Client: Which surface does this nanobody cover on its target, a gene transfer agent family protein from Brevundimonas?

The target is: MSDDRRGVVELPLGDRTIPLRFTWRAIDQLGRVGVIETLDLAASGKPGDMEALARLIVVASGGQVREEELLDGFGLPAAEAYLAVLKAWALASRRPSGVERAANPLIRLWTSLKTLWRRLFRSA

The starting binder, numbered sequentially along its chain, is: QLQLVESGGGLVQAGGSMRLSCAASGSSTSYVDGWHRQAPGKQRELVAAIEDDITYYDDSVKGRFTISRDNTKNTVYLQMNSLKVEDTAVYYCARVVFYRGKKLYWGQGTQVTVSS

The predicted pose of the binder on its target:
Amino acid sequence: MSDDRRGVVELPLGDRTIPLRFTWRAIDQLGRVGVIETLDLAASGKPGDMEALARLIVVASGGQVREEELLDGFGLPAAEAYLAVLKAWALASRRPSGVERAANPLIRLWTSLKTLWRRLFRSA
Amino acid sequence: QLQLVESGGGLVQAGGSMRLSCAASGSSTSYVDGWHRQAPGKQRELVAAIEDDITYYDDSVKGRFTISRDNTKNTVYLQMNSLKVEDTAVYYCARVVFYRGKKLYWGQGTQVTVSS
Repeated sequence: MSDDRRGVVELPLGDRTIPLRFTWRAIDQLGRVGVIETLDLAASGKPGDMEALARLIVVASGGQVREEELLDGFGLPAAEAYLAVLKAWALASRRPSGVERAANPLIRLWTSLKTLWRRLFRSA
Repeated sequence: QLQLVESGGGLVQAGGSMRLSCAASGSSTSYVDGWHRQAPGKQRELVAAIEDDITYYDDSVKGRFTISRDNTKNTVYLQMNSLKVEDTAVYYCARVVFYRGKKLYWGQGTQVTVSS
């Protein structure tokens, strides 16, 4: 099958299906705004959690859906959506092997992705 | 009320194998399971985790431990091979459930002692 489908998690959203994949560009975008904080907030049940979840989906979809569509258009199925984001993130963190090189500036970001599994089991 | 009950721990010789089980007594539809351990004088640490078909392993156990899940029995397993004395710890099962936020559940723990 096409290599373009590797690491993609499909999120059903109303009558659409949104492909989620954390590319290096997506990971870099999230690194600027505090990746760990965004993922923690999205799972927290605290104010702002749905906006954080929506932001993760927008970035992982490559902009195929807008934040307004997720928050204002149709209900976001939060648990299913978070697990889809988590699975997409886990696939990205498990599969750096095809692109790992000593000169890759994102290697430090890949190292921090492994920390996210540990944070899942911390109290919100 | 979700409850997690670990079993399968005990005494084993270094180089040996042991399988831990964690039975969940309650329904969960959106969750991640993990095994943690706490050695004497150390903080509890994540050993392995599983979400659907995606797994994670701490570097100290990769290649030796395997996490798996039997959804029909609502049970998660940790197969531990090539055990070392430093694997001696209380092992805890944990489940993170995503339902109106994140909720974390812990088992009571099972002792694993690896003797040389």

Consultant: It covers a mostly helical surface, where the target's nonpolar L83, W117 and F121 lie among basic K87, K114 and R118. All structures and binding effects here are inferred by computation, not measured.

Client: Binder I54, in CDR2, touches target K87, L91 and W117, while L104, in CDR3, rests against target F121 and R122. What does I54V/L104V do?

Consultant: It is predicted to strengthen binding and becomes the baseline, the design that is built on and compared against. V54 keeps target K87 and V104 keeps target F121. Both shorter side chains touch less, so the contacts do not explain the gain.

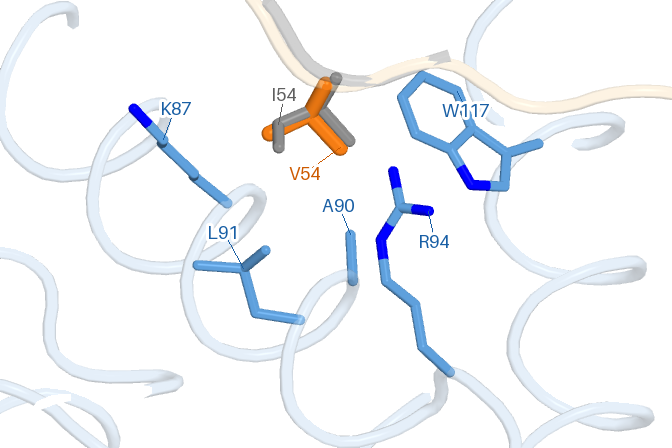
I54V near target K87, L91 and W117, with the old side chain gray, the new one orange and target residues blue. Only one of the repeated predictions is pictured each time, with dashes for its possible hydrogen bonds; some don't hold up in repeat predictions, and the text doesn't count them.

Client: What about R100Q/K102E? In CDR3, R100 forms a salt bridge with target D49 and touches M50, while K102 hydrogen-bonds to the target backbone at R119, L120 and R122.

Consultant: The calculation strongly disfavors it and finds no reliable placement for the binder. Glutamine lacks the charge for a salt bridge, and glutamate cannot donate hydrogen bonds to backbone carbonyls. Either loss could be responsible.

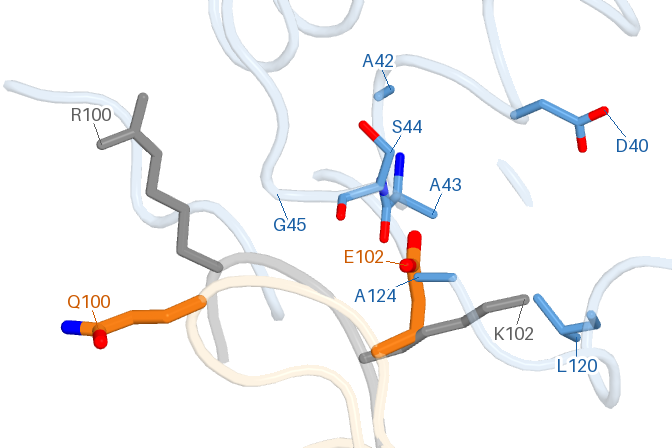
R100Q/K102E overlaid on the baseline pose, near target A43, S44 and L120.

Client: And V96L/G101T, also in CDR3? V96 lies against target F121, and G101 just grazes target A43, S44 and G45.

Consultant: This is a far poorer predicted binder, with no dependable bound arrangement. Leucine may crowd target F121, or threonine may resist a turn that glycine allows.

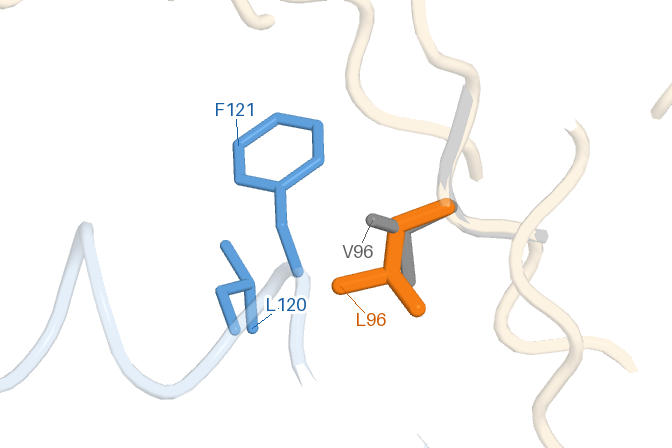
V96L overlaid on the baseline pose, beside target L120 and F121.

Client: Binder T55, in CDR2, has no consistent contact with the target. How does T55P fare?

Consultant: It is predicted to be tolerated, without a gain, so the baseline keeps threonine. Proline makes no lasting contact either, and the backbone apparently accommodates its ring.

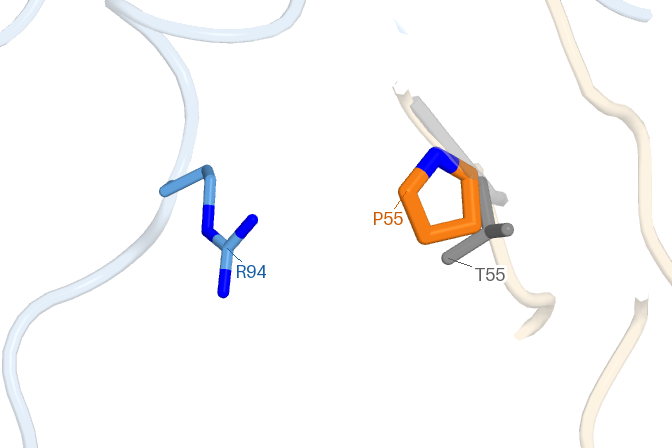
T55P, shown with target R94.

Client: G34, in CDR1, brushes target F121, and F98, in CDR3, lies across target A79, Y82, L83 and L120. What happens with G34I/F98V?

Consultant: The pair is computed to be highly unfavorable, and no convincing complex emerges. Isoleucine adds bulk where there may be little room, while valine probably cannot span the patch that phenylalanine covers.

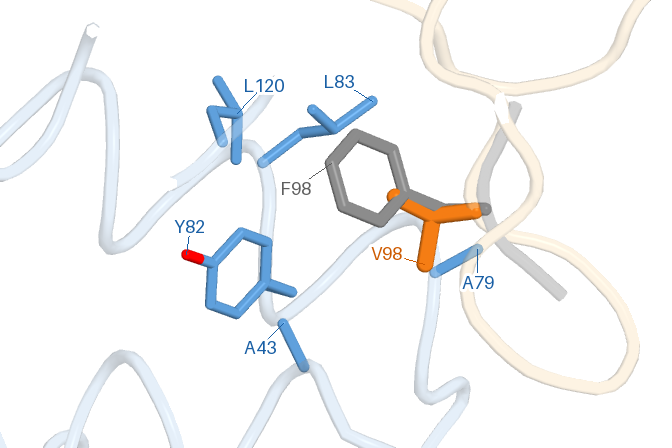
F98V overlaid on the baseline pose, among target A79, Y82, L83 and L120.

Client: Y56I/F98M changes that same phenylalanine along with CDR2's Y56, which touches target K114 and W117. How does it compare?

Consultant: Predicted binding is about unchanged, and the baseline stays. I56 keeps those partners and adds target L113. M98 holds target A79, Y82 and L83 but gives up L120, which binder K102 now rests against. A long, flexible nonpolar chain seems able to stand in for the ring, at least in this pairing.

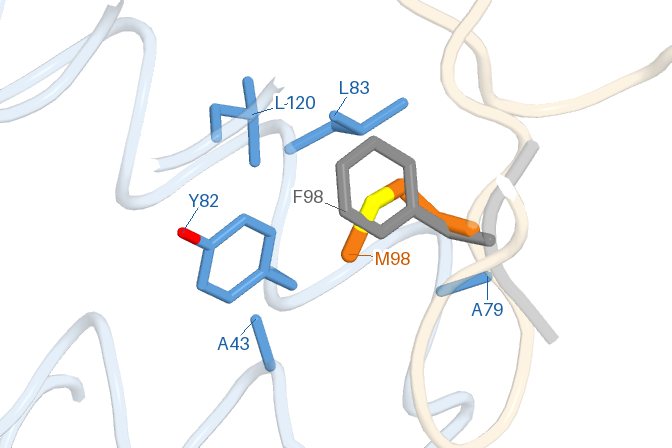
F98M with target A79, Y82, L83 and L120.

Client: What of E51D/K102W? E51, in CDR2, touches target L83, and binder K102 makes those hydrogen bonds to the target backbone.

Consultant: It is predicted to be very damaging, leaving the binder's position uncertain. Tryptophan cannot reproduce lysine's ammonium group, a plausible cause given the earlier K102E variant, although neither variant changes K102 alone.

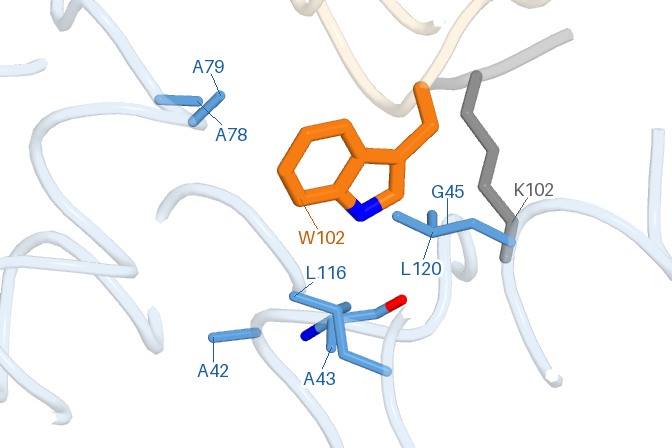
K102W near target A43, A79 and L120.

Client: In CDR2, A49 sits against target W117 and F121, and V54 against target K87. What does A49Y/V54D give?

Consultant: A much poorer predicted binder, without a trustworthy docking. Tyrosine may be too large for the space beside the target's aromatic rings. Aspartate, despite the nearby lysine, may pay a penalty for burying its charge near target L91.

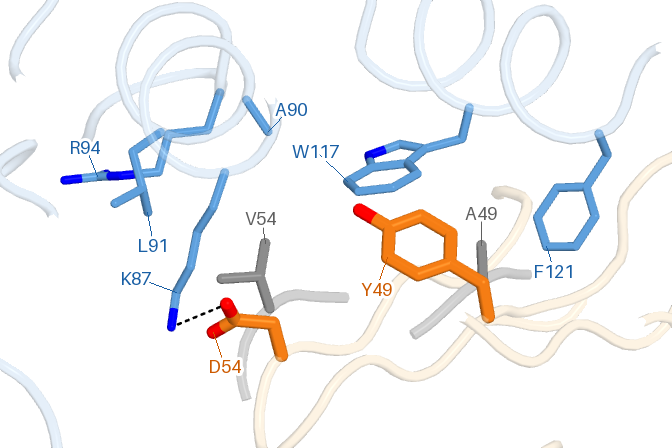
A49Y/V54D with target K87, L91, W117 and F121.

Client: How about E51L alone, replacing the binder glutamate that touches target L83?

Consultant: That substitution is computed to be favorable and joins the baseline. L51 reaches target L83, L86 and K87. Elsewhere, binder Y56 gains a hydrogen bond to target R118, and binder F98 loses target L120. Leucine probably suits the neighboring leucines and the lysine's hydrocarbon stem better than a carboxylate, which is costly to take out of water.

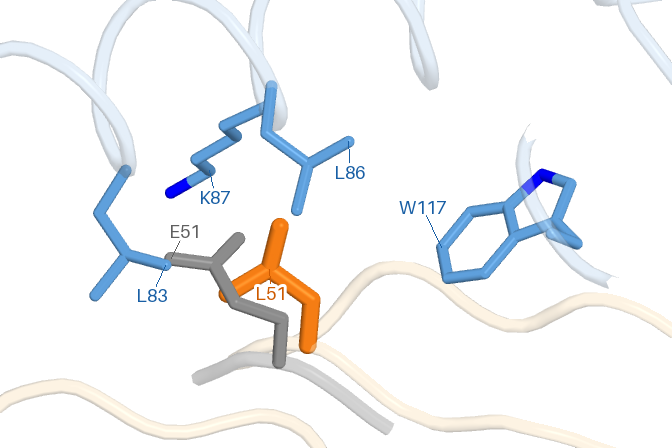
E51L beside target L83, L86 and K87.

Client: L51M/A94F replaces that leucine and CDR3's A94, which touches target F121. What is the result?

Consultant: It is predicted to weaken binding greatly. M51 keeps the leucine's partners and adds target W117, and F94 still meets target F121. Binder H36 and F98 gain contacts too, but binder L46 loses target R118, binder A49 loses F121, and binder K102 loses a backbone hydrogen bond with target A43. The bulky ring may shift how the binder sits, though methionine could share the blame.

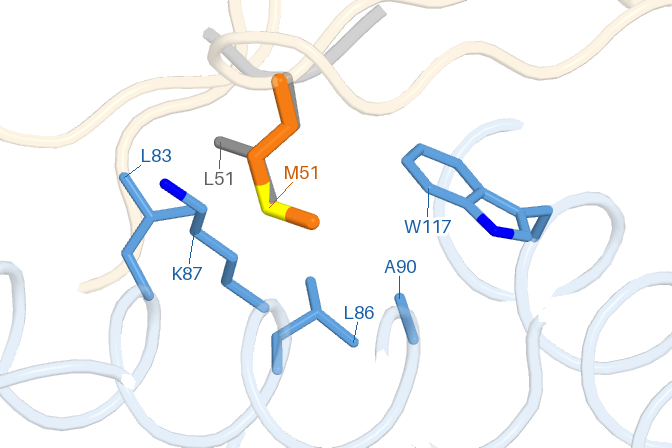
L51M with target L83, L86, K87 and W117.

Client: And S30R/L51W? S30, in CDR1, touches target A79 and L83, while binder L51 lies on L83, L86 and K87.

Consultant: This variant is heavily disfavored by the calculation. R30 retains only target A79, and W51 misses target L86. Binder F98 regains target L120, but the losses include binder V54's contact with L91 and Y56's hydrogen bond to R118. One or both large side chains may keep the binder from settling against the helix.

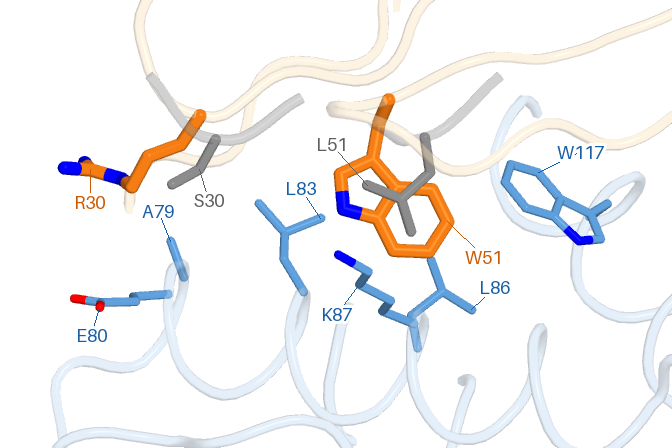
S30R/L51W near target A79, L83, L86 and K87.

Client: Binder A49 touches target W117 and F121, and binder Y56 rests on W117 while hydrogen-bonding to R118. What does A49L/Y56I do?

Consultant: The pair is predicted to be advantageous, and both substitutions enter the baseline. L49 and I56 each lie against target W117, and binder F98 recovers target L120, although position 49's contact with F121 and the bond to R118 disappear. Aliphatic side chains may fit the tryptophan more snugly. Neither substitution appears alone, so neither can take the credit.

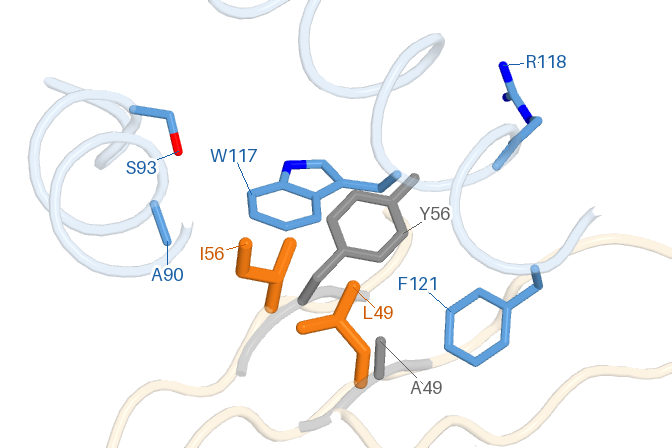
A49L/Y56I around target W117, R118 and F121.

Client: What about A94T/F98I? Binder A94 touches target F121, and binder F98 now spans target A79, Y82, L83, L86 and L120.

Consultant: It is computed to be unfavorable. T94 keeps target F121, I98 loses target L86 and L120, and binder S30 picks up L83. The tolerated methionine variant also lacks position 98's contact with L120, so isoleucine's branched shape or threonine's polar group may matter more than that loss.

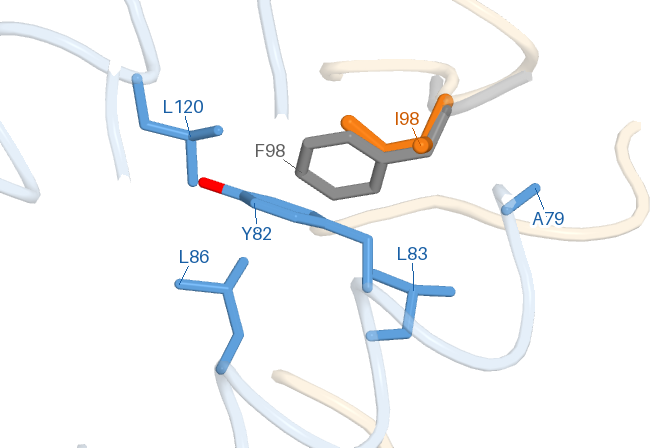
F98I with target Y82, L83, L86 and L120.

Client: In CDR1, S30 touches target A79, and Y31 only skims target L83. How does S30T/Y31S turn out?

Consultant: It makes a poorer predicted binder. T30 meets target L83 instead of A79, and S31 has no stable contact. Binder K102 gains packing with target A43 and L120, but binder L51 loses L83 and binder R100 loses target D49 and M50. Changes in CDR1 may therefore reposition the neighboring loops.

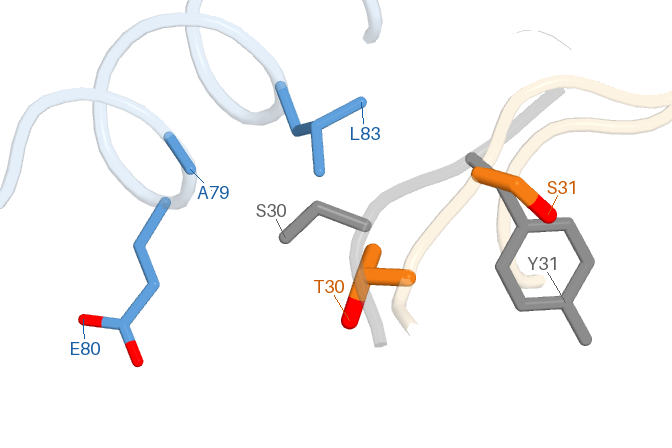
S30T/Y31S beside target A79, E80 and L83.

Client: What does L51F do at the binder leucine that contacts target L83, L86 and K87?

Consultant: The calculation finds it about neutral, so leucine stays. F51 trades target L83 for W117, while binder S30 takes up L83. Binder Y99 gains a backbone hydrogen bond with target A79, and binder V54 loses target L91. These exchanges seem to cancel.

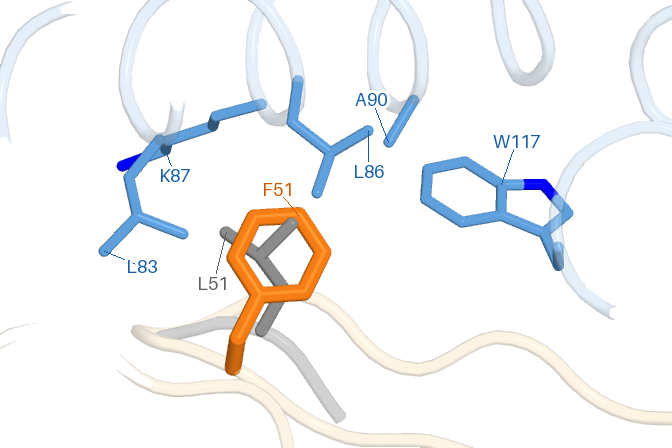
L51F among target L83, L86, K87 and W117.

Client: Binder D33, in CDR1, makes only glancing contact with target F121. What about D33N?

Consultant: It is predicted to weaken binding. N33 touches just as lightly, yet binder R100 loses target D49 and M50, while binder K102 gains packing with target A43. The aspartate's charge may help position CDR3, an indirect role that its own target contact would not reveal.

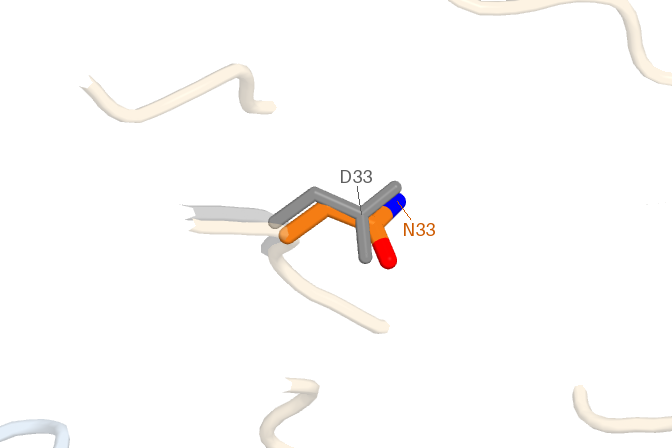
D33N, with no target residue near enough to be drawn.

Client: Which variant ranks highest overall?

Consultant: The one carrying A49L/E51L/I54V/Y56I/L104V. It is a far better predicted binder than the start, although confidence in its modelled interface is only moderate.

Its sequence is: QLQLVESGGGLVQAGGSMRLSCAASGSSTSYVDGWHRQAPGKQRELVALILDDVTIYDDSVKGRFTISRDNTKNTVYLQMNSLKVEDTAVYYCARVVFYRGKKVYWGQGTQVTVSS

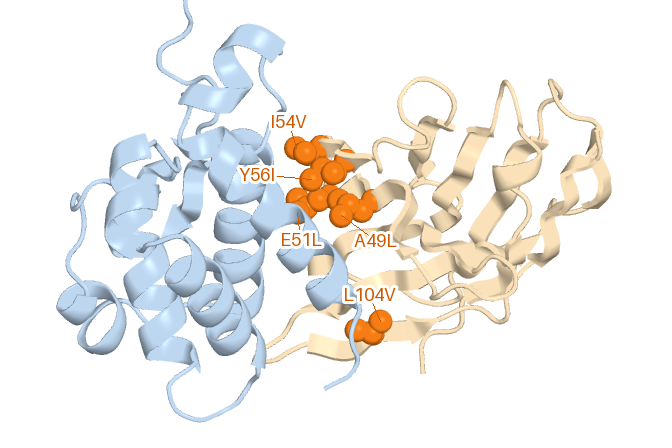
The whole final complex, with the target pale blue, the binder pale orange and side chains that differ from the start as orange spheres.

Client: So what does this target want from a binder?

Consultant: The predictions favor closely fitted nonpolar side chains over its helices. Binder position 51 takes leucine or phenylalanine near target L86, and leucine over glutamate is the one gain traced to a single substitution. Binder L49 and I56 cover target W117, while binder H36, L46, A94, V96, V104 and W106 surround target F121. Position 98 suits phenylalanine, or perhaps methionine, across target A79, Y82 and L83.

Around that core, they favor keeping the polar partners: binder D52 and D53 with target K87, binder R100 with target D49, and binder K102 with the target backbone at R119, L120 and R122. Binder D33 is worth retaining despite its slight contact.

The calculation disfavors variants with aromatic bulk at binder 49 or 94, tryptophan at 51, aspartate at 54, valine or isoleucine at 98, or replacements for G34, G101 or K102. Those warnings all come from paired substitutions, so each marks a suspect rather than an established cause.